Working Through Changes to a Minibinder for an XRE-Family Regulator

The target is a transcriptional regulator with an XRE-family HTH domain, from Microbacterium; such domains typically bind DNA. The binder is an 89-residue minibinder. Its source of evidence needs stating first: every structure here is a computed model, and every verdict on binding comes from a predicted score, not from an experiment.

Target sequence: MGIITQIARSRRRRGITAAQVAERTGLKTSNLYAIEQGRRSPTVETLERAAAGLGLRLLAVDIGELSFVSDFAEVIADYDADGAEEQAYRAFMRLNRQLAAAPATTQVLLTYTPPRPVTVEWDAALAGLVEWRLRQKDAPIPDWVEENLGLDAGHWEPWPSVRHTDPDVHLVPGPFRRRGIWIEAGELDAA
Starting binder sequence: SENVTIAVLPGSENYILVVITTKKGTVIIVVDLKKNNSPTVVTDKQVKYYPDLVVDVDKVLSLDADQVDDTEDPEEAAKQVLELIKVKR

Modelled complex:
């Protein structure tokens, strides 16, 4: 998800019109629409002014090879749509390793932008993972995680083909178990 | 301040993230818009929630690193930022 898309989403979520941004910034409304629609590539100065009109500042954060939870959700959604169950699971486990190794500040940066919905099962798995790993570092839990209550009934295993035996529910971390997502802590910590 | 960078990021419709960076590290102030704009200060060693502190969102949106006395200590910078953005009586 690119920076222009993130700025446009923030504007829409806050109920701010392009005309209101134009008024605050001195940018033309038609220019803002063209930028949001991908018809015009803005300068960095123009992006900074548009962001400032929304109370945002652009930040370059050195996250190395790390990726946001929202980026992982897109990757998982693409693999899930293609029936690539193993690849979706591997993407989930890469996110798990990132969060396990990260300090609380990095965990917040990677997780506070809400991911787009994938499936009920993957959304619950992502919320369970983020809650479990952030609590281990005492990081504050984002609302999109707390608001995900998980599956209504039953349970789900992210990739049952990896195992020939059912998970032991007593070894599943609480954030996953409460959401009906059955993956053992030992599997998450071995990866 | 020359050594302090301050960025204000969208977290979600419910949060604003104030990211304060110096050469010695980063501190994040998470402003919870649904909980009276009360902040949580996140460092690599400690997370502290201030339920009795109320943040003025307009002051957050007008933050400038020039308002902060120069320092290499991100926790000192964060304390100064909290003073700038809190609601005062």
């Amino acid at each position: 998800m690119g920076i222009i898309t993130q700025i446009a989403r923030s504007r829409r979520r806050r109920g701010i019109t392009a005309a209101q941004v134009a008024e605050r910034t001195g940018l033309k409304t038609s220019n803002l629409y063209a930028i949001e629609q991908g018809r015009r590539s803005p300068t960095v100065e123009t992006l900074e002014r548009a962001a400032a009109g929304l109370g945002l500042r652009l930040l370059a954060v050195d996250i190395g090879e790390l990726s946001f939870v929202s980026d992982f959700a897109e990757v998982i959604a693409d693999y899930d749509a293609d029936g690539a169950e193993e690849q979706a699971y591997r993407a989930f486990m890469r996110l798990n390793r990132q969060l396990a190794a990260a300090p609380a500040t990095t965990q917040v940066l990677l997780t506070y932008t809400p991911p787009r919905p994938v499936t009920v099962e993957w959304d619950a798995a992502l919320a369970g993972l983020v809650e479990w790993r952030l609590r281990q570092k005492d990081a504050p839990i984002p609302d999109w995680v707390e608001e995900n209550l998980g599956l209504d009934a039953g349970h789900w295993e992210p990739w049952p083909s990896v195992r020939h035996t059912d998970p032991d529910v007593h070894l599943v971390p609480g954030p996953f178990r409460r959401r009906g997502i059955w993956i053992e802590a030992g599997e998450l910590d071995a990866a | 301040s020359e050594n302090v960078t301050i960025a204000v990021l969208p977290g979600s419709e419910n949060y604003i993230l104030v990211v304060i960076t110096t050469k010695k590290g980063t501190v994040i102030i998470v402003v919870d818009l649904k909980k009276n704009n009360s902040p949580t200060v996140v460092t690599d060693k400690q997370v502290k929630y201030y339920p009795d502190l109320v943040v003025d969102v307009d002051k957050v949106l007008s933050l400038d690193a020039d308002q902060v006395d120069d320092t290499e200590d991100p926790e000192e910078a964060a304390k100064q930022v909290l003073e700038l953005i809190k609601v005062k009586r």

The starting design lays a sheet of strands across the target. In its middle, the binder's L17 packs against the target's V108 and Y112, V30 against Y112, and I28 against T105, V108 and L109. On strand 4, V42 sits among A104, T105, V108 and P140. Next to it, D44 lies against P103 and hydrogen-bonds to T105, while V47 meets D138. At the other side, A7 and V19 rest on L59, Y15 touches Y112, P142 and D143, and N14 hydrogen-bonds to D143. The target thus offers a largely nonpolar patch with acidic residues beside it.

Each round changes one or two binder residues in the running best, the best-predicted design so far.

Q: Would you keep the Y15F/V42Q variant or drop it?
A: Drop it; predicted binding suffers badly. Y15 on strand 2 had touched the target's Y112, P142 and D143, and V42 on strand 4 had packed among A104, T105, V108 and P140. Neither replacement settles into a trustworthy position in the model. Glutamine's polar side chain probably suits V42's nonpolar surroundings poorly, but the pair can't be separated here. The starting design remains the running best.

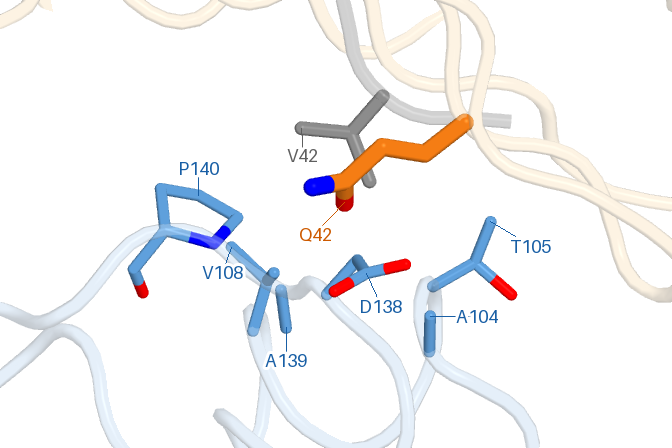
Close-up of V42Q near the target's A104, T105, V108, D138, A139 and P140, with the old side chain gray, the new one orange and the target's residues blue. Here and below, any dashes link polar atoms that lie close in one sampled model; the description keeps to bonds found in a majority of the models.

Q: Is binding better after E13P, or not?
A: Better, yes, by prediction. E13 sits in a loop and has no steady contact with the target. P13 does little more, just grazing the target's R13. The contacts don't explain the gain. P13 is carried forward in the new running best.

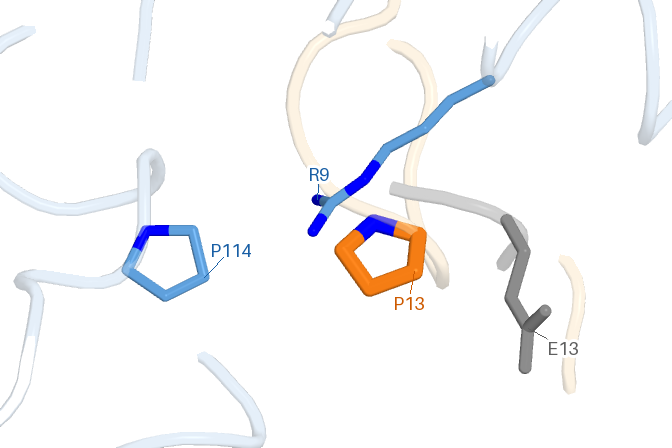
Close-up of E13P, with the target's R9 and P114 drawn.

Q: Identify the impact of N37D on the binding strength of this binder.
A: Predicted binding strength decreases. Residue 37, on strand 4, has no steady target contact as either asparagine or aspartate. Elsewhere, the side chain of the binder's Y15 loses a hydrogen bond to the backbone of the target's D143. That loss may contribute, but the contacts don't show why a change at 37 would cause it. The running best keeps N37.

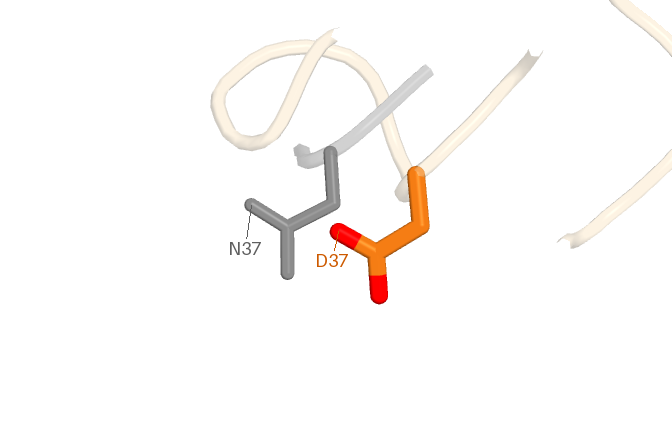
Close-up of N37D, where no target residue is close enough to be drawn.

Q: Does the G11T/T43S variant hold on to the target more tightly?
A: Seemingly yes, and by a large predicted margin. On strand 1, G11 made no steady contact; T11 packs against the target's Y112 and its side chain hydrogen-bonds to that residue's backbone. In a loop, residue 43 only brushes A104 and T105, before and after. The new contacts point to T11 as the likelier source of the gain, though the two changes came together. Both join P13 in the running best.

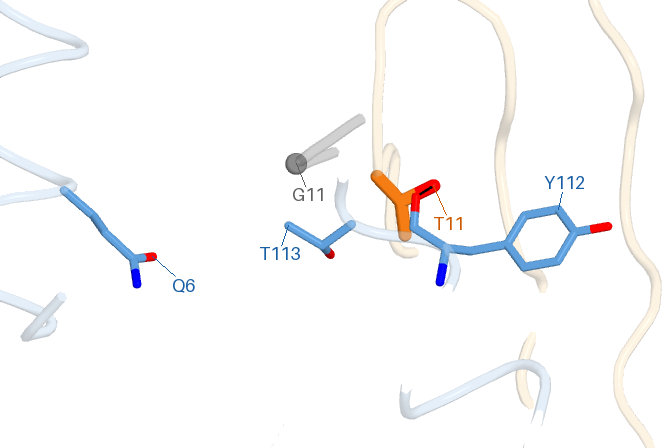
Close-up of G11T, with the target's Q6, Y112 and T113 drawn.

Q: Does A7N do anything to binding at all?
A: Not really; it's predicted to be neutral. Residue 7, on strand 1, rests on the target's L59 as alanine and still does as asparagine. The binder's L9 also gains contact with L59, with no visible benefit to the prediction. Keeping the L59 contact may be why the swap is tolerated. The running best keeps A7.

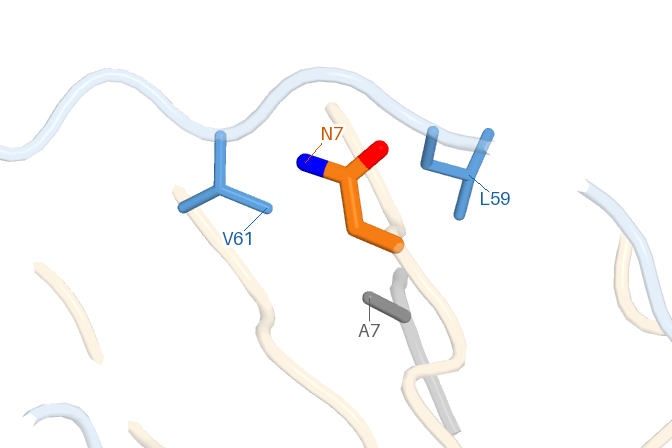
Close-up of A7N, with the target's L59 and V61 drawn.

Q: If T11S/N37G were made, would binding to the target suffer?
A: Yes, predicted binding would suffer. S11 still packs against the target's Y112 but loses the hydrogen bond to its backbone that T11 made. Residue 37 has no steady contact before or after. The lost bond is a plausible cause, but the share belonging to N37G is unknown. The running best keeps T11 and N37.

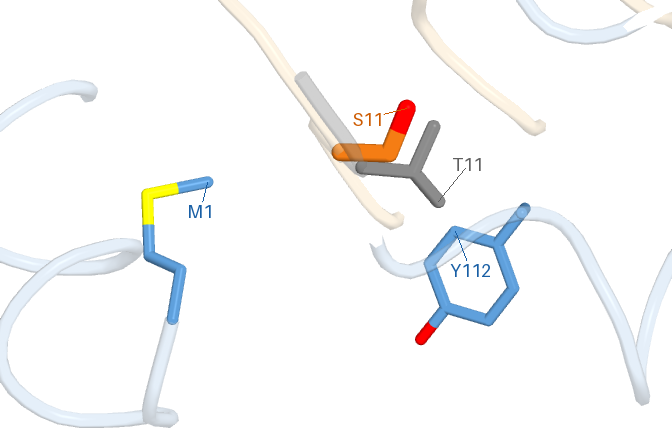
Close-up of T11S, with the old binder laid onto the new pose and the target's M1 and Y112 drawn.

Q: Would you keep the L17V variant or drop it?
A: Drop it; predicted binding suffers heavily. L17, on strand 2, packs against the target's V108 and Y112, while V17 reaches only Y112. T11 also loses its hydrogen bond to Y112's backbone and S12 its contact with P114, while Y15 gains a hydrogen bond to the backbone of I141. Valine is smaller, so it probably fills this nonpolar spot less well. The running best keeps L17.

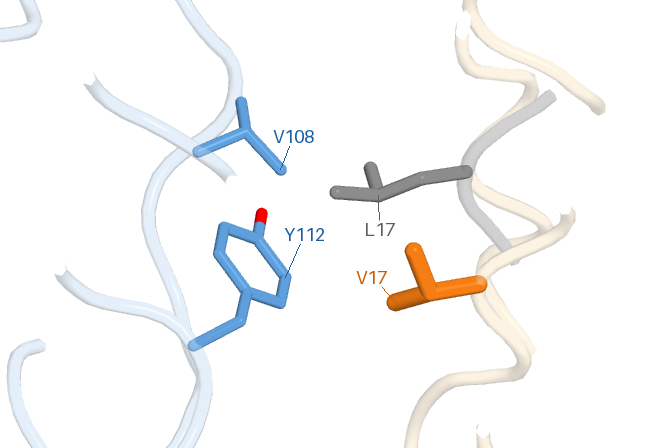
Close-up of L17V, with the target's V108 and Y112 drawn.

Q: Is binding better after V8F, or not?
A: Not. It's predicted to be much worse. V8, on strand 1, just grazes the target's L59; F8 packs against L56 instead. Meanwhile T11 loses its hydrogen bond to the backbone of Y112. The larger aromatic side chain gains a contact of its own, but its bulk may disturb the neighbouring fit. The running best keeps V8.

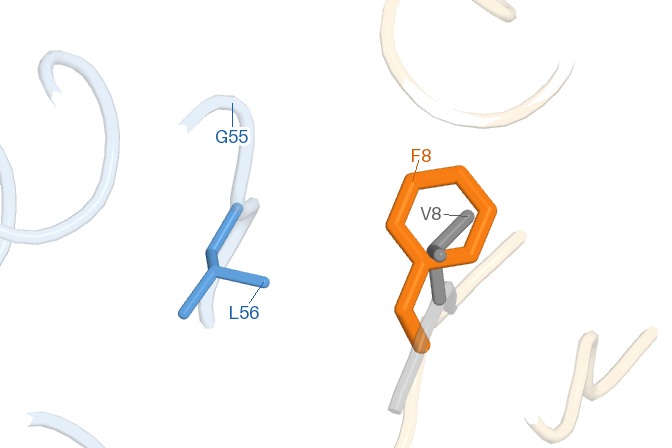
Close-up of V8F, with the old binder laid onto the new pose and the target's G55 and L56 drawn.

Q: Identify the impact of T40D on the binding strength of this binder.
A: Predicted binding strength decreases. T40, on strand 4, packs against the target's P140, which D40 scarcely reaches. T11's hydrogen bond to Y112's backbone is lost as well. A charged side chain is probably a poorer partner for nonpolar proline. The running best keeps T40.

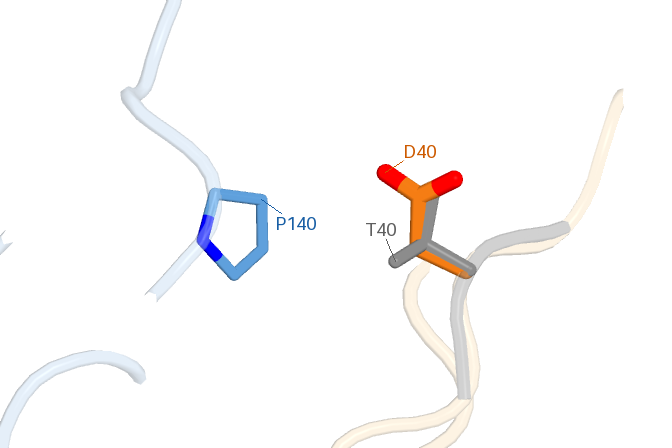
Close-up of T40D, with the old binder laid onto the new pose and the target's P140 drawn.

Q: Does the V42I/Y49F variant hold on to the target more tightly?
A: Seemingly not; its predicted grip loosens. I42 retains all of V42's partners: A104, T105, V108 and P140. On strand 5, Y49 had hydrogen-bonded to the backbone of the target's D138, and F49 makes no steady contact. I28 also loses V108, and D44 its hydrogen bond to T105. Phenylalanine lacks tyrosine's hydroxyl, which likely matters, but the isoleucine can't be cleared. The running best keeps V42 and Y49.

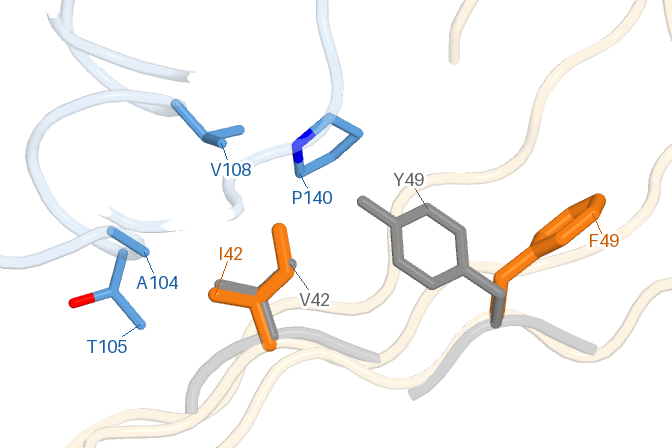
Close-up of V42I and Y49F, with the old binder laid onto the new pose and the target's A104, T105, V108 and P140 drawn.

Q: Does L17A do anything to binding at all?
A: Yes, it weakens it greatly, by prediction. A17 makes no steady contact, so L17's hold on V108 and Y112 is gone. T11 and Y15 lose their hydrogen bonds to the backbones of Y112 and D143, and S12 leaves P114. S12's new hydrogen bond to D143 and V30's contact with P140 don't rescue the prediction. Alanine is probably too small to fill the space. The running best keeps L17.

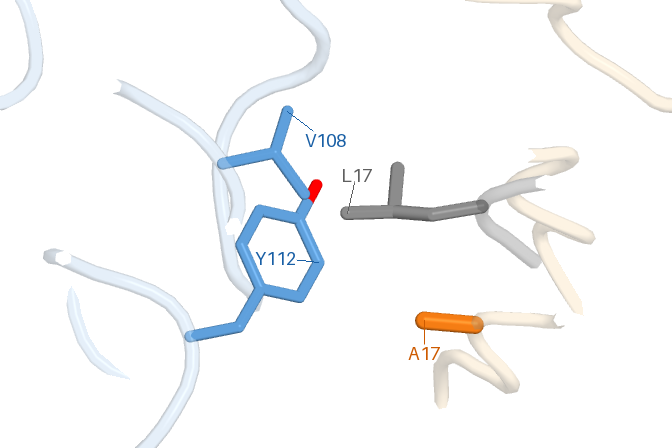
Close-up of L17A, with the target's V108 and Y112 drawn.

Q: If N14Y/L17Y were made, would binding to the target suffer?
A: Yes, predicted binding would suffer greatly. Y17 still touches V108 and Y112, while Y14, in its loop, keeps contact with D143 but loses N14's hydrogen bond. T11 loses both its packing and its hydrogen bond at Y112, and S12 leaves P114. New contacts appear too: T5 with L59, L9 with Y112, and an S12 hydrogen bond to D143. Tyrosine's larger, more polar side chain may suit position 17 poorly, but N14Y shares the blame. The running best keeps N14 and L17.

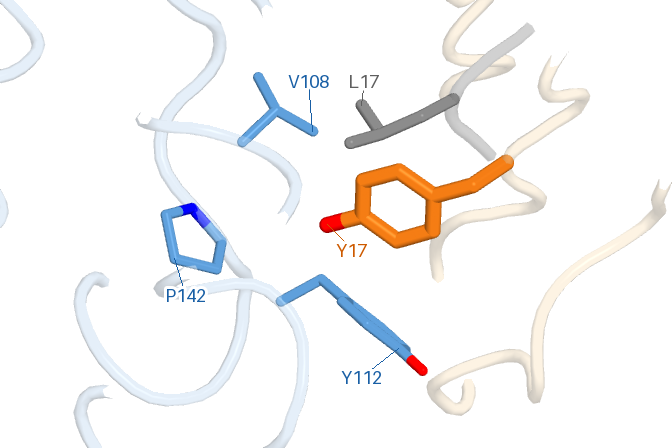
Close-up of L17Y, with the target's V108, Y112 and P142 drawn.

Q: Would you keep the T11R/V42I variant or drop it?
A: Drop it; predicted binding suffers greatly. R11 still packs against Y112 but loses T11's hydrogen bond to its backbone, and I42 loses V108 while keeping A104, T105 and P140. Y15 loses both Y112 and its hydrogen bond to D143's backbone, and S12 leaves P114. L9 gains Y112, and S12 and N14's backbone gain hydrogen bonds to D143. Arginine's size may be awkward at 11, though the two changes aren't separated. The running best keeps T11 and V42.

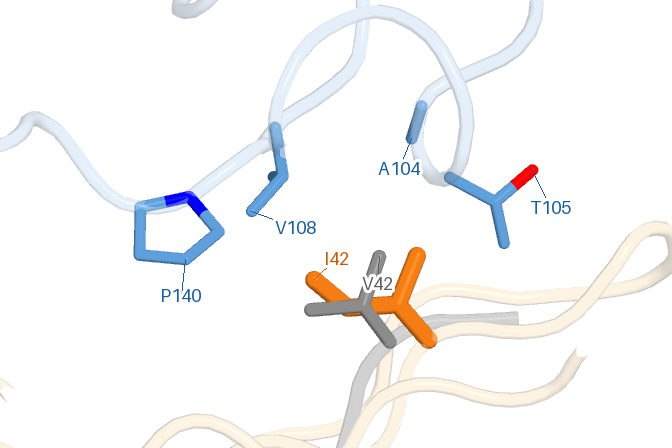
Close-up of V42I, with the target's A104, T105, V108 and P140 drawn.

Q: Is binding better after D44L, or not?
A: Not. It's predicted to be much worse. L44 still packs against the target's P103, but D44's hydrogen bond to T105 disappears. Leucine's nonpolar side chain can't replace that bond, which probably explains much of the loss. The running best keeps D44.

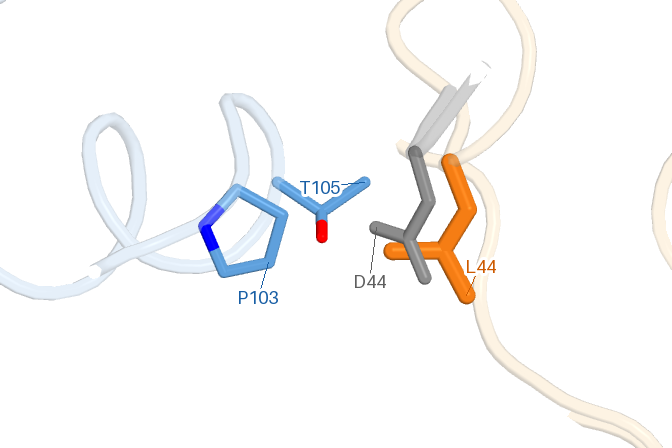
Close-up of D44L, with the target's P103 and T105 drawn.

Q: Identify the impact of V42H on the binding strength of this binder.
A: Predicted binding strength decreases sharply. V42 packs among A104, T105, V108 and P140; the model can't place H42 with any assurance. Histidine's polar ring is probably a poor match for this mostly nonpolar pocket. The running best keeps V42.

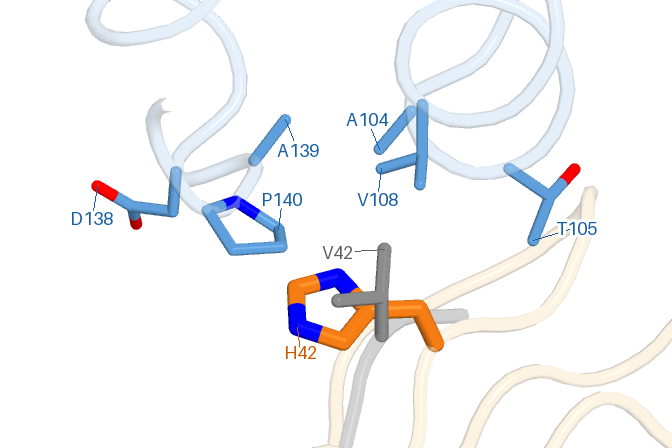
Close-up of V42H, with the target's A104, T105, V108, D138, A139 and P140 drawn.

Q: Does the Y15N variant hold on to the target more tightly?
A: Seemingly yes, by prediction. N15 gives up P142 but keeps Y112, D143 and the side-chain hydrogen bond to D143's backbone. S12 and N14's backbone gain hydrogen bonds to D143, replacing the one from N14's side chain, and V30 gains P140. A smaller polar side chain apparently does the job here without the aromatic ring. N15 joins P13, T11 and S43 in the running best.

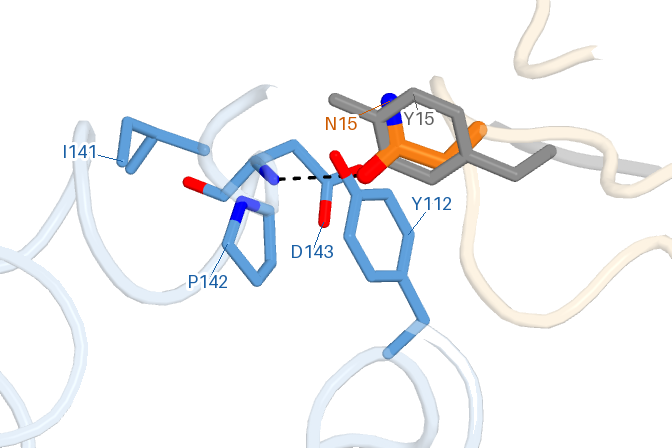
Close-up of Y15N, with the target's Y112, I141, P142 and D143 drawn.

Q: Does V42Q do anything to binding at all?
A: Yes, it weakens it, by prediction. Q42 keeps A104, T105 and P140 and adds a hydrogen bond to A104's backbone, but loses V108. D44 gains packing against T105 and a hydrogen bond to its backbone. Those polar gains apparently don't repay the poorer nonpolar fit. The running best keeps V42.

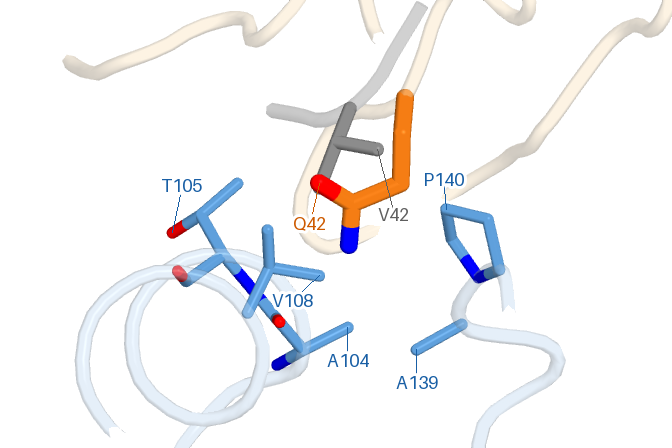
Close-up of V42Q, with the target's A104, T105, V108, A139 and P140 drawn.

The overall best is therefore the design carrying G11T, E13P, Y15N and T43S, predicted to bind far better than the start.

Final binder sequence: SENVTIAVLPTSPNNILVVITTKKGTVIIVVDLKKNNSPTVVSDKQVKYYPDLVVDVDKVLSLDADQVDDTEDPEEAAKQVLELIKVKR

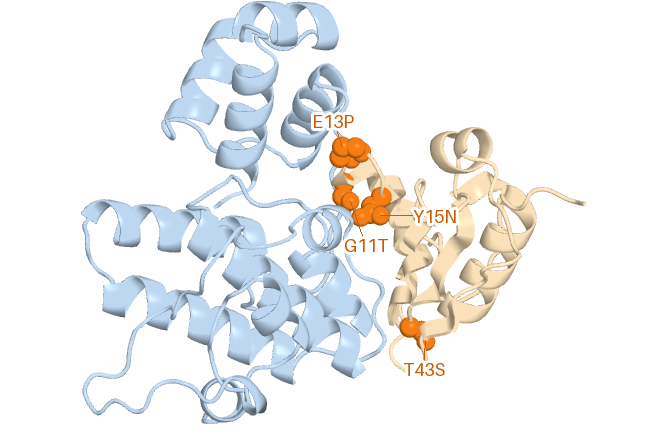
The whole final complex, with the target pale blue, the binder pale orange and the side chains that differ from the start shown as orange spheres.

What does this target want from a binder? The predictions favor a nonpolar core facing A104, T105, V108, Y112 and P140. Leucine is the best side chain tried at 17: valine and alanine alone fare much worse, as does tyrosine alongside N14Y. Valine is the best tried at 42. Glutamine and histidine each do worse there alone, while isoleucine has only been tested with other changes.

Around that core, well-placed polar groups help. Aspartate at 44 is favored for its bond to T105. Threonine at 11 looks useful for its bond to Y112's backbone, although every test there came with a second change. Asparagine at 15 is favored over tyrosine, and S12 and N14 also bond to D143. Near the acidic E146, K35 forms a salt bridge, whereas D32 brings an unhelpful like charge; neither was varied.

The predictions advise against polar replacements at 42, a shortened side chain at 17, a charge at 40 against P140, and a bulky ring at 8. Position 7 tolerates asparagine. Contacts aren't the whole story, though: P13 helps while scarcely touching the target, and N37D hurts without touching it at all.